Nanobody design against a Campylobacterales DUF4242 protein

The binder covers a surface of the DUF4242 domain-containing protein from Campylobacterales where helices meet a strand near the C-terminus. Methionine, leucine and isoleucine side chains form a hydrophobic patch there, bordered by acidic residues. All structures and binding effects described here come from computational prediction, not from laboratory measurement.

Target sequence: MTQLKNISNFVGMEFATFKLKEGITEETMLQIINEVDKNFLQKEEGFLGHCTLKGNDGVYADVAFATTQEKAQEICAKWMENDLALKYIELIDESSVNMTFWNRIK

Starting nanobody (VHH): QLQLVESGGGLVQAGGSMRLSCAASGSSSFKAVGWHRQAPGKQRELVAAILLNTTFYDDSVKGRFTISRDNTKNTVYLQMNSLKVEDTAVYYCARRTEEGDEIPRYWGQGTQVTVSS

Modelled complex:
Amino acid sequence: MTQLKNISNFVGMEFATFKLKEGITEETMLQIINEVDKNFLQKEEGFLGHCTLKGNDGVYADVAFATTQEKAQEICAKWMENDLALKYIELIDESSVNMTFWNRIK
Amino acid sequence: QLQLVESGGGLVQAGGSMRLSCAASGSSSFKAVGWHRQAPGKQRELVAAILLNTTFYDDSVKGRFTISRDNTKNTVYLQMNSLKVEDTAVYYCARRTEEGDEIPRYWGQGTQVTVSS
């Protein structure tokens, strides 16, 4: 579910690209990330929403919006404290990950 | 069986540097590693972490501390520079690893870091 209406005040953004491990389906990824949304991310101060995107050649992106870049980084650091969040990242080919953090300037 | 052994702690003067090491024994998949600290009378707090090959830091140590890992030695490091008396604490390494349907956290025994003025 797109959370773009909830992101009007975003200043910080996390942008990650990745591929799934062999044998992992897009359906499985989406099911787990939906639970991460409900049970972890929606409860975090400063989280405004995120989008899961599909690109070419089996590449996905996760774009998360936060009130500040510092909050986007803090939320990502808290993933090691959440079992569902860790289950999500175990679907990901770790060697394929490129994760960056951004400030909104316009 | 995963065991974590911290080393490198001790006494250091304010403004000094110290490097902590955390060696893991046993074979397991790597999910997340971090360093926590607990000052006297305070709760254990996250200091630095590596997740998905990306590093994260608590604001109180950003720019002064650096977390890194050496996968060939199955070891995680914490380089601490410009140390302050406020950094005095027992430092614990932690690692999350997959075991069946669970991702338990493992702690080391802790190593004391004391920063004198």
């Amino acid at each position: 579910m797109t959370q773009l209406k909830n992101i009007s005040n975003f200043v910080g953004m996390e942008f990650a690209t990745f591929k799934l491990k062999e044998g992992i389906t897009e359906e499985t990824m989406l099911q787990i990330i939906n639970e991460v949304d409900k049970n972890f991310l929606q409860k975090e101060e400063g989280f405004l929403g995120h989008c899961t995107l599909k690109g070419n050649d089996g590449v996905y992106a996760d774009v998360a919006f936060a009130t500040t870049q510092e909050k986007a980084q803090e939320i990502c650091a808290k993933w090691m404290e959440n079992d569902l969040a860790l289950k999500y990242i175990e679907l990901i080919d770790e060697s394929s990950v490129n994760m960056t953090f951004w400030n909104r300037i316009k | 069986q995963l065991q974590l052994v911290e080393s490198g702690g001790g006494l250091v003067q304010a403004g000094g540097s110290m490097r902590l090491s955390c060696a893991a024994s046993g074979s397991s998949s790597f999910k997340a590693v971090g360093w926590h600290r607990q000052a006297p009378g305070k709760q254990r707090e996250l200091v630095a972490a590596i997740l998905l090959n990306t590093t994260f830091y608590d604001d109180s140590v950003k720019g002064r501390f650096t977390i890194s890992r050496d996968n060939t030695k199955n070891t995680v490091y914490l380089q601490m520079n410009s140390l302050k008396v406020e950094d005095t604490a027992v430092y614990y390494c932690a690692r999350r690893t997959e075991e069946g349907d669970e991702i338990p956290r493992y702690w080391g025994q802790g190593t004391q870091v004391t920063v004198s003025s």

Residues are numbered sequentially along each chain, not by an antibody scheme. At the start, the binder's CDR1 lies near target Met80 and Glu90, CDR2 covers much of the hydrophobic patch, and CDR3 forms salt bridges with target Glu81 and Asp83. Each variant is made from and compared with the incumbent, the best design so far.

The L51G variant looks, in prediction, like a worse binder than the incumbent. Binder Leu51 in CDR2 rests against target Trp79 and Ile89, and with glycine there the nanobody cannot be placed reliably. Removing a hydrophobic side chain and loosening the backbone may both contribute. Leu51 stays.

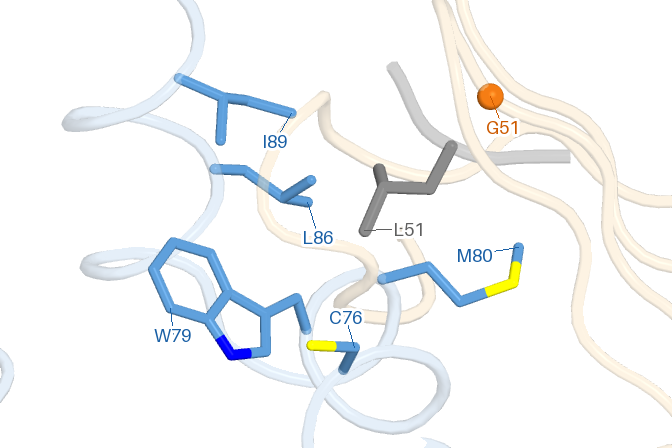
L51G laid onto the earlier pose near target Trp79, Met80 and Ile89, with the old side chain gray, the new residue orange and target residues blue. These views use one predicted model apiece and draw its polar contacts as dashes; only those that persist from model to model count as bonds in the text.

Put simply, L52F/T54V is predicted to leave the binder sticking about as tightly as before. In CDR2, Phe52 keeps leucine's contacts with target Ile89, Val97 and Met99 and adds Glu94, while Val54 reaches target Phe101 as well as Met99. Binder Ser29 gains a hydrogen bond to Glu94, but binder Asn53 loses one to its backbone. The gains and losses may cancel, and the starting design remains.

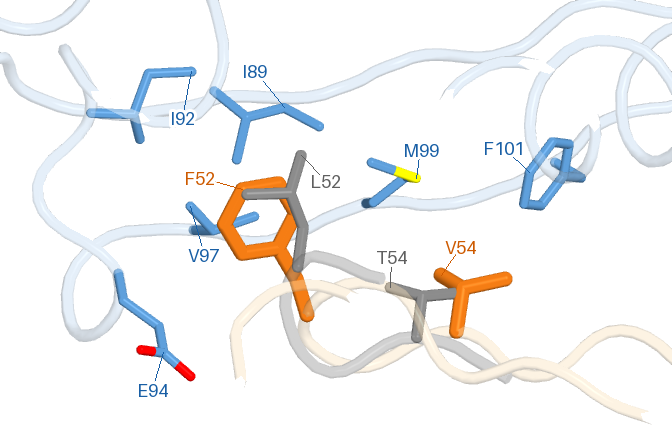
L52F/T54V beside target Ile89, Glu94, Val97, Met99 and Phe101.

When V33I is set against the incumbent, its computed binding is essentially indistinguishable. This CDR1 position only grazes target Met80 as either valine or isoleucine, so the extra carbon seems to have little to do. The mutation is not kept.

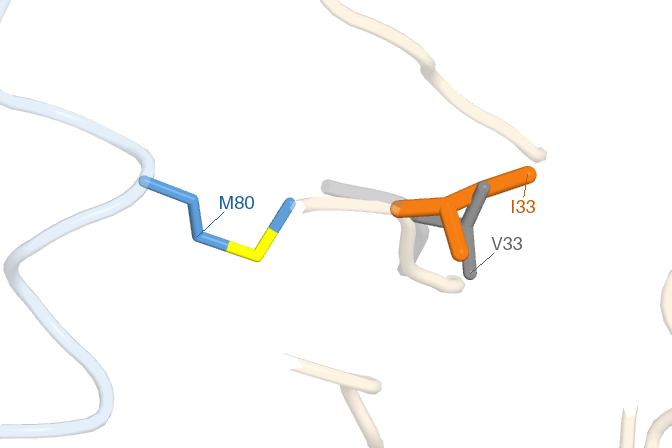
V33I beside target Met80.

The L52F/E98V pair is predicted to outperform the incumbent. In CDR3, Val98 lies against target Glu90, where binder Glu98 had brought a like charge close. Binder Phe52 holds target Ile89 and Val97 and trades Met99 for Glu94. Relief of charge repulsion is a plausible cause, since L52F brought no gain alongside T54V, but E98V is not tested alone. Both mutations carry forward.

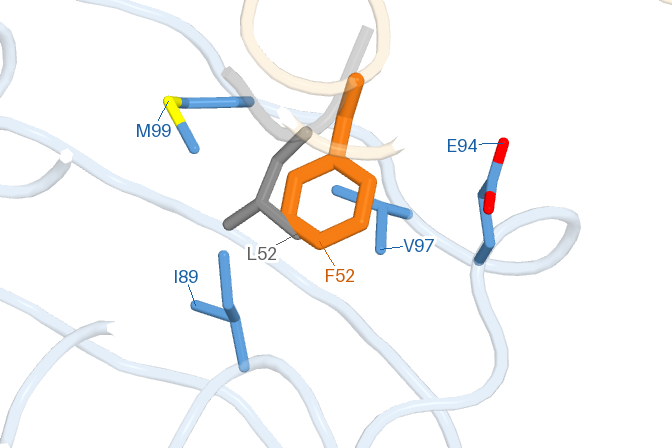
L52F among target Ile89, Glu94, Val97 and Met99.

Modelled binding, given F30I/F52Y, stays about level. Binder position 30 in CDR1 only brushes target Glu94 with either side chain, and binder Tyr52 meets target Ile89, Glu94 and Val97 just as phenylalanine does. The ring appears to do the work, with the hydroxyl merely tolerated. Neither mutation is adopted.

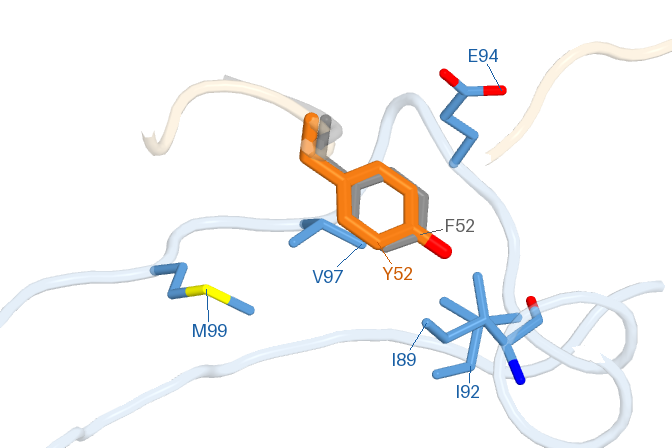
F52Y among target Ile89, Glu94, Val97 and Met99.

The V98T/I103L variant looks like a far worse binder than the incumbent in the prediction. In the incumbent's CDR3, Val98 touches target Glu90 and Ile103 spans target Asp83, Leu86 and Lys87. The variant has no dependable placement, so its contacts cannot explain the loss. Added polarity at 98 or altered branching at 103 could be responsible, conservative as both seem. Both are discarded.

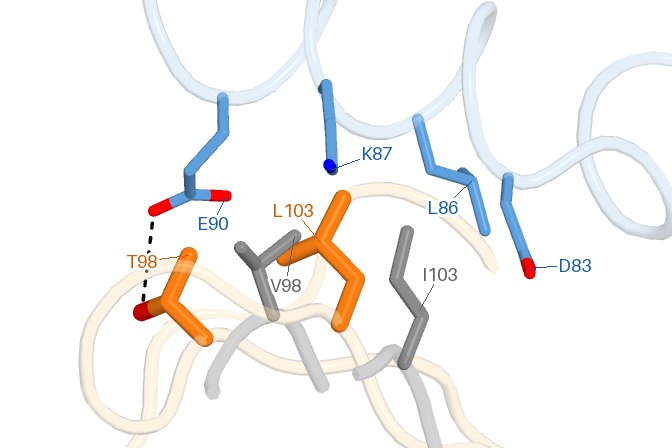
V98T/I103L near target Asp83, Leu86, Lys87 and Glu90.

In short, K31Y/T54V is expected to make the binder stick more tightly. In CDR1, Lys31 sits near the like charge of target Lys21. Tyr31 removes that pairing, keeps contact with target Ile89 and Glu94, and hydrogen-bonds to Glu90. Binder Val54 offers target Met99 and Phe101 a fully nonpolar partner in place of threonine, while framework Arg69 loses its salt bridge to Glu94. The earlier neutral result with L52F/T54V points toward tyrosine without isolating it. Both mutations join the incumbent.

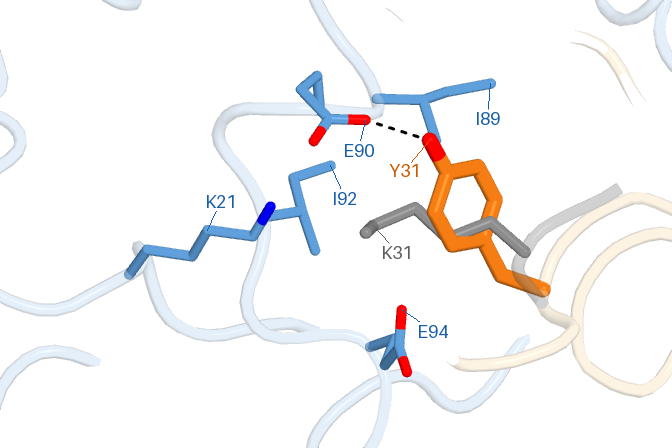
K31Y near target Lys21, Ile89, Glu90 and Glu94.

Set against the incumbent, A32I shows superior predicted binding. In CDR1, Ala32 reaches only target Met80, whereas Ile32 bridges Met80 and Ile89, probably filling hydrophobic space that alanine leaves open. Binder Tyr31 gives up Ile89 and its hydrogen bond to Glu90 for contact with target Ser95, so that bond seems dispensable. Binder Leu51 and Asn53 also gain contacts on the target strand. Ile32 is kept.

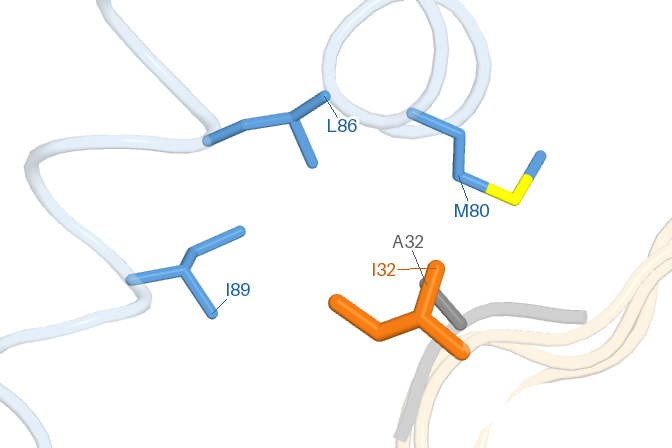
A32I beside target Met80, Leu86 and Ile89.

The I50M/F52M pair is computed to underperform the incumbent by a wide margin. In CDR2, position 50 loses its faint contact with target Met80, and Met52 keeps target Ile89 and Val97 but exchanges Glu94 and Met99 for Ile92. Binder Ile32 also loses Ile89, and binder Ser29 its hydrogen bond to Glu94, suggesting a disturbance that spreads into CDR1. The incumbent stands.

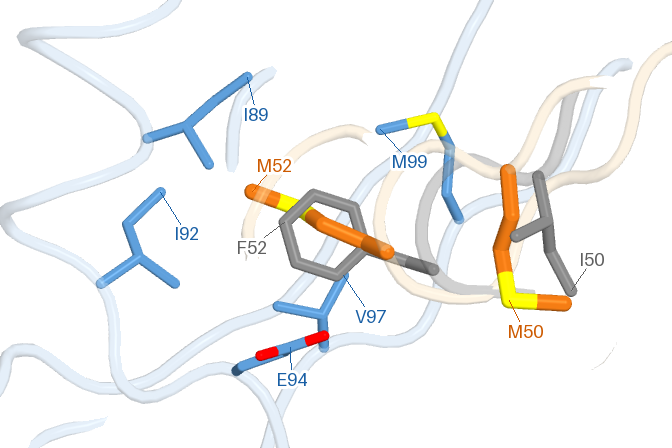
I50M/F52M with target Ile89, Ile92, Glu94, Val97 and Met99.

With I32W/F56I, predicted binding drops sharply. Binder Trp32 hydrogen-bonds to the backbone of target Met80 and touches Glu81, but no longer reaches Ile89. In CDR2, Ile56 keeps phenylalanine's contacts with target Ala77 and Met80 but loses Cys76. Tryptophan may be too bulky, isoleucine too small, or both. Neither is retained.

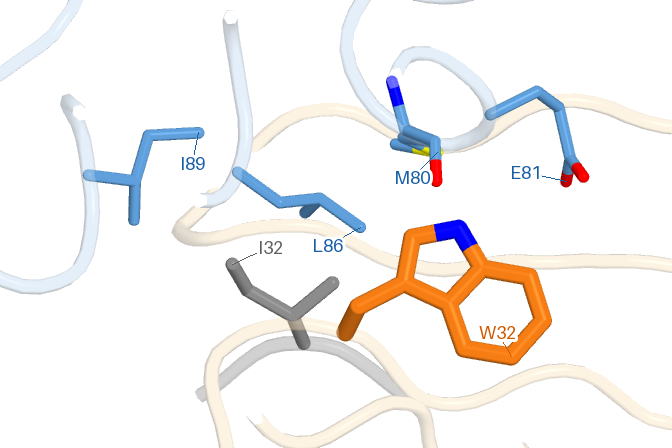
I32W beside target Met80, Glu81, Leu86 and Ile89.

The Y31K/I103N variant is modelled as a much worse binder than the incumbent. Binder Lys31 forms a salt bridge with target Glu94 but again brings positive charge near target Lys21. Binder Asn103 keeps target Asp83 and Leu86 and loses Lys87, and its amide is presumably a poorer partner for leucine than isoleucine is. Either mutation could carry the cost, and both are dropped.

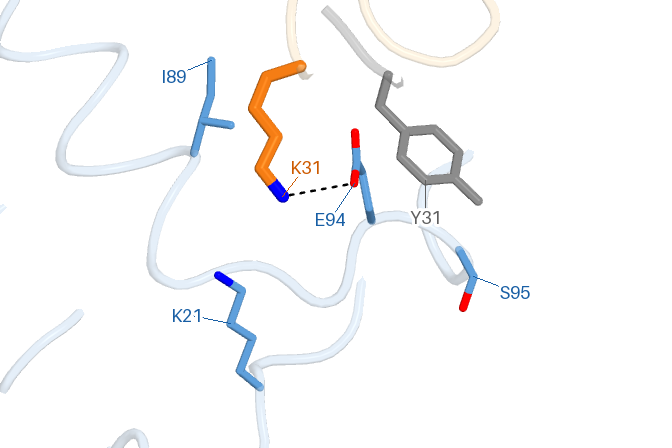
Y31K near target Lys21, Ile89, Glu94 and Ser95.

Put plainly, Y31R/I32L is predicted to make the binder stick far less tightly. Binder Arg31 gains a salt bridge with target Glu90 and a hydrogen bond to the Ile92 backbone, yet it too approaches target Lys21. Binder Leu32 touches target Met80 without reaching Ile89. The new polar contacts apparently cannot offset the repulsion, the poorer fit, or both. The incumbent is unchanged.

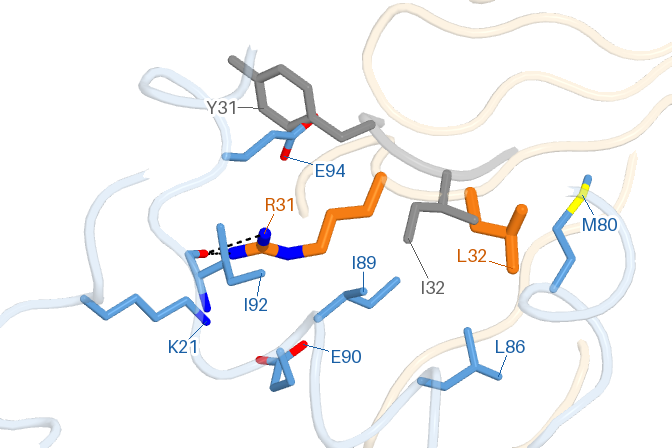
Y31R/I32L with target Lys21, Met80, Ile89, Glu90 and Ile92.

Compared with the incumbent, F52M alone has markedly inferior computed binding. Binder Met52 touches target Ile92, Glu94 and Val97 but loses the ring's contacts with Ile89 and Met99. Once more binder Ser29 loses its hydrogen bond and Ile32 its hold on Ile89. A flexible, unbranched chain seems to support this patch poorly, and could by itself account for the I50M/F52M result. Phe52 stays.

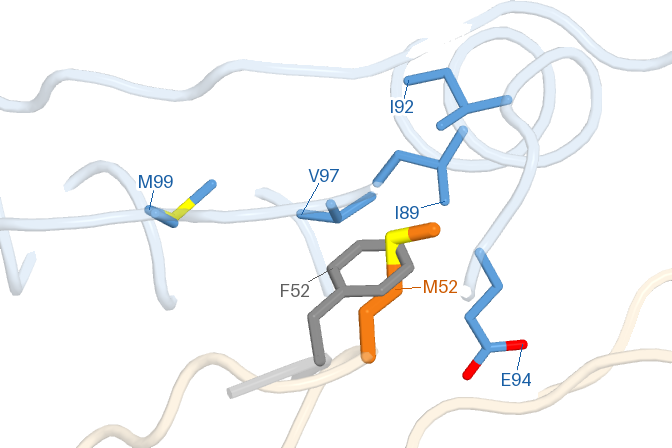
F52M among target Ile89, Ile92, Glu94, Val97 and Met99.

The Y31N/I50L pair underperforms the incumbent in prediction. Binder Asn31 hydrogen-bonds to target Glu94 but lacks tyrosine's contact with Ser95, while binder Leu50 skims target Met80 as isoleucine does. Loss of the broad aromatic surface is a reasonable explanation, though an effect of Leu50 on the loop cannot be excluded. Neither mutation is kept.

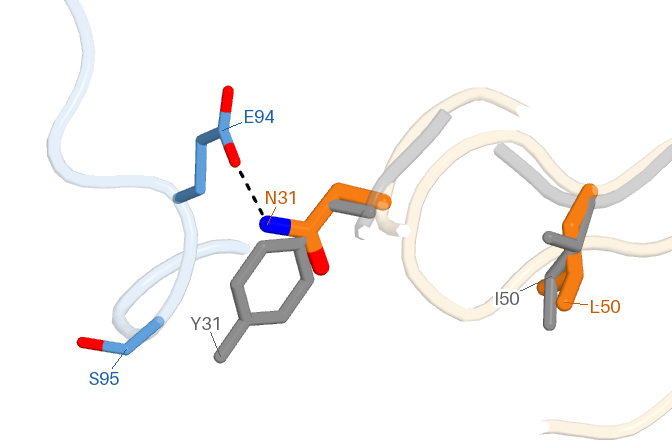
Y31N/I50L with target Glu94 and Ser95.

Expected binding, given R96Y, falls steeply. In CDR3, Arg96 forms a salt bridge with target Asp83, hydrogen-bonds to the Glu81 backbone and leans on Leu86. Tyr96 touches target Met80 and Leu86 and hydrogen-bonds to Glu81, but offers Asp83 no opposite charge, which is probably what this acidic edge favors. Binder Leu51 also loses Met80. Arg96 is retained.

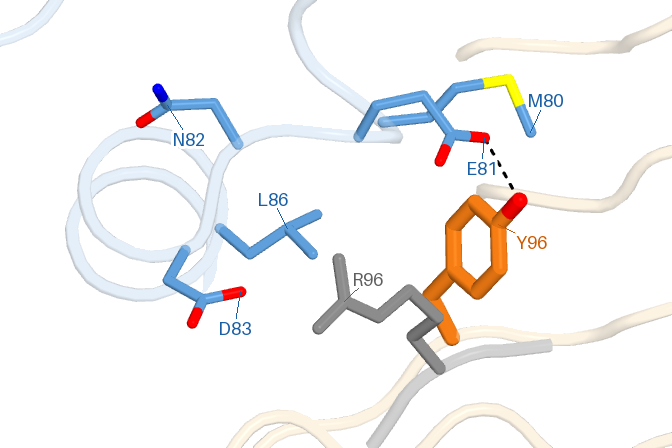
R96Y beside target Met80, Glu81, Asp83 and Leu86.

The S29R/R96Y variant looks, as modelled, like a far worse binder than the incumbent. In CDR1, Arg29 finds no stable partner to replace serine's hydrogen bond to target Glu94. Binder Tyr96 touches only target Met80, and binder Arg105 loses its salt bridge to target Glu81. Since R96Y alone is already very costly, the share due to S29R is unclear. Both are set aside.

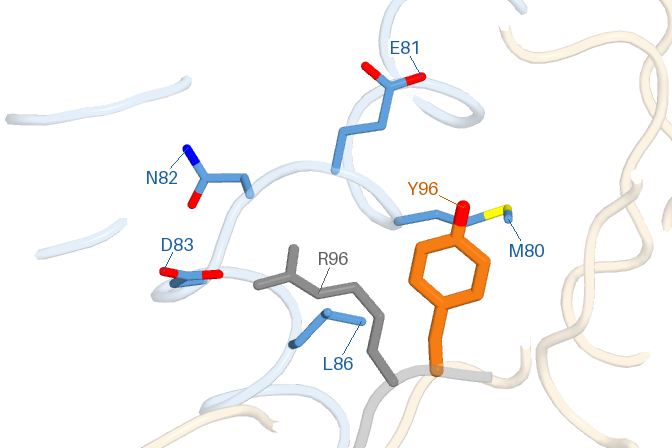
R96Y, from the S29R/R96Y variant, near target Met80, Glu81, Asp83 and Leu86.

The best design overall is K31Y/A32I/L52F/T54V/E98V. It is predicted to bind far better than the starting nanobody, with moderate confidence in the modelled interface.

Final sequence: QLQLVESGGGLVQAGGSMRLSCAASGSSSFYIVGWHRQAPGKQRELVAAILFNVTFYDDSVKGRFTISRDNTKNTVYLQMNSLKVEDTAVYYCARRTVEGDEIPRYWGQGTQVTVSS

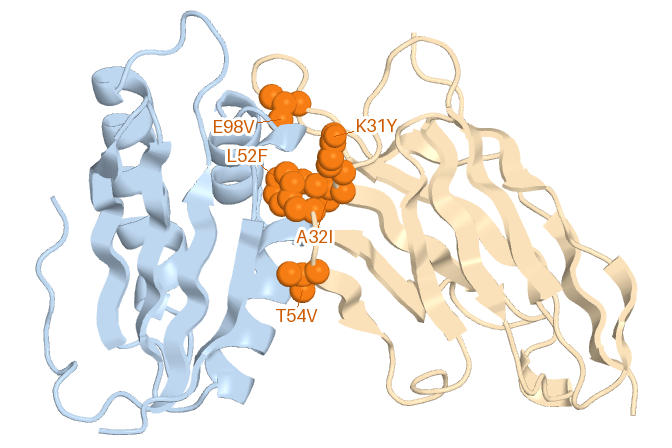
The final complex, with the target pale blue, the binder pale orange and the K31Y/A32I/L52F/T54V/E98V side chains as orange spheres.

The predictions favor a binder that covers target Met80, Ile89, Val97 and Met99 with well-fitted hydrophobic side chains. The clearest evidence is for isoleucine over alanine at binder position 32 and phenylalanine over methionine at 52, where tyrosine also appears acceptable. Binder Leu51, Val54 and Phe56 extend this cover toward target Cys76 and Phe101, while Ile103 lies along target Leu86 and Lys87. The hydrophobic swaps tried at binder positions 30 and 33 make little difference.

Around that patch, the predictions favor charge matched to each local neighbor. Binder Arg96 and Arg105 pair with target Asp83 and Glu81, whereas uncharged Tyr31 and Val98 avoid like charges at target Lys21 and Glu90, although the support for those two comes from paired mutations. The changes to avoid most clearly are glycine at binder position 51, methionine at 52 and tyrosine at 96. With less certainty about individual blame, the predictions also disfavor lysine, arginine or asparagine at 31, leucine or tryptophan at 32, isoleucine at 56, glutamate or threonine at 98, and leucine or asparagine at 103.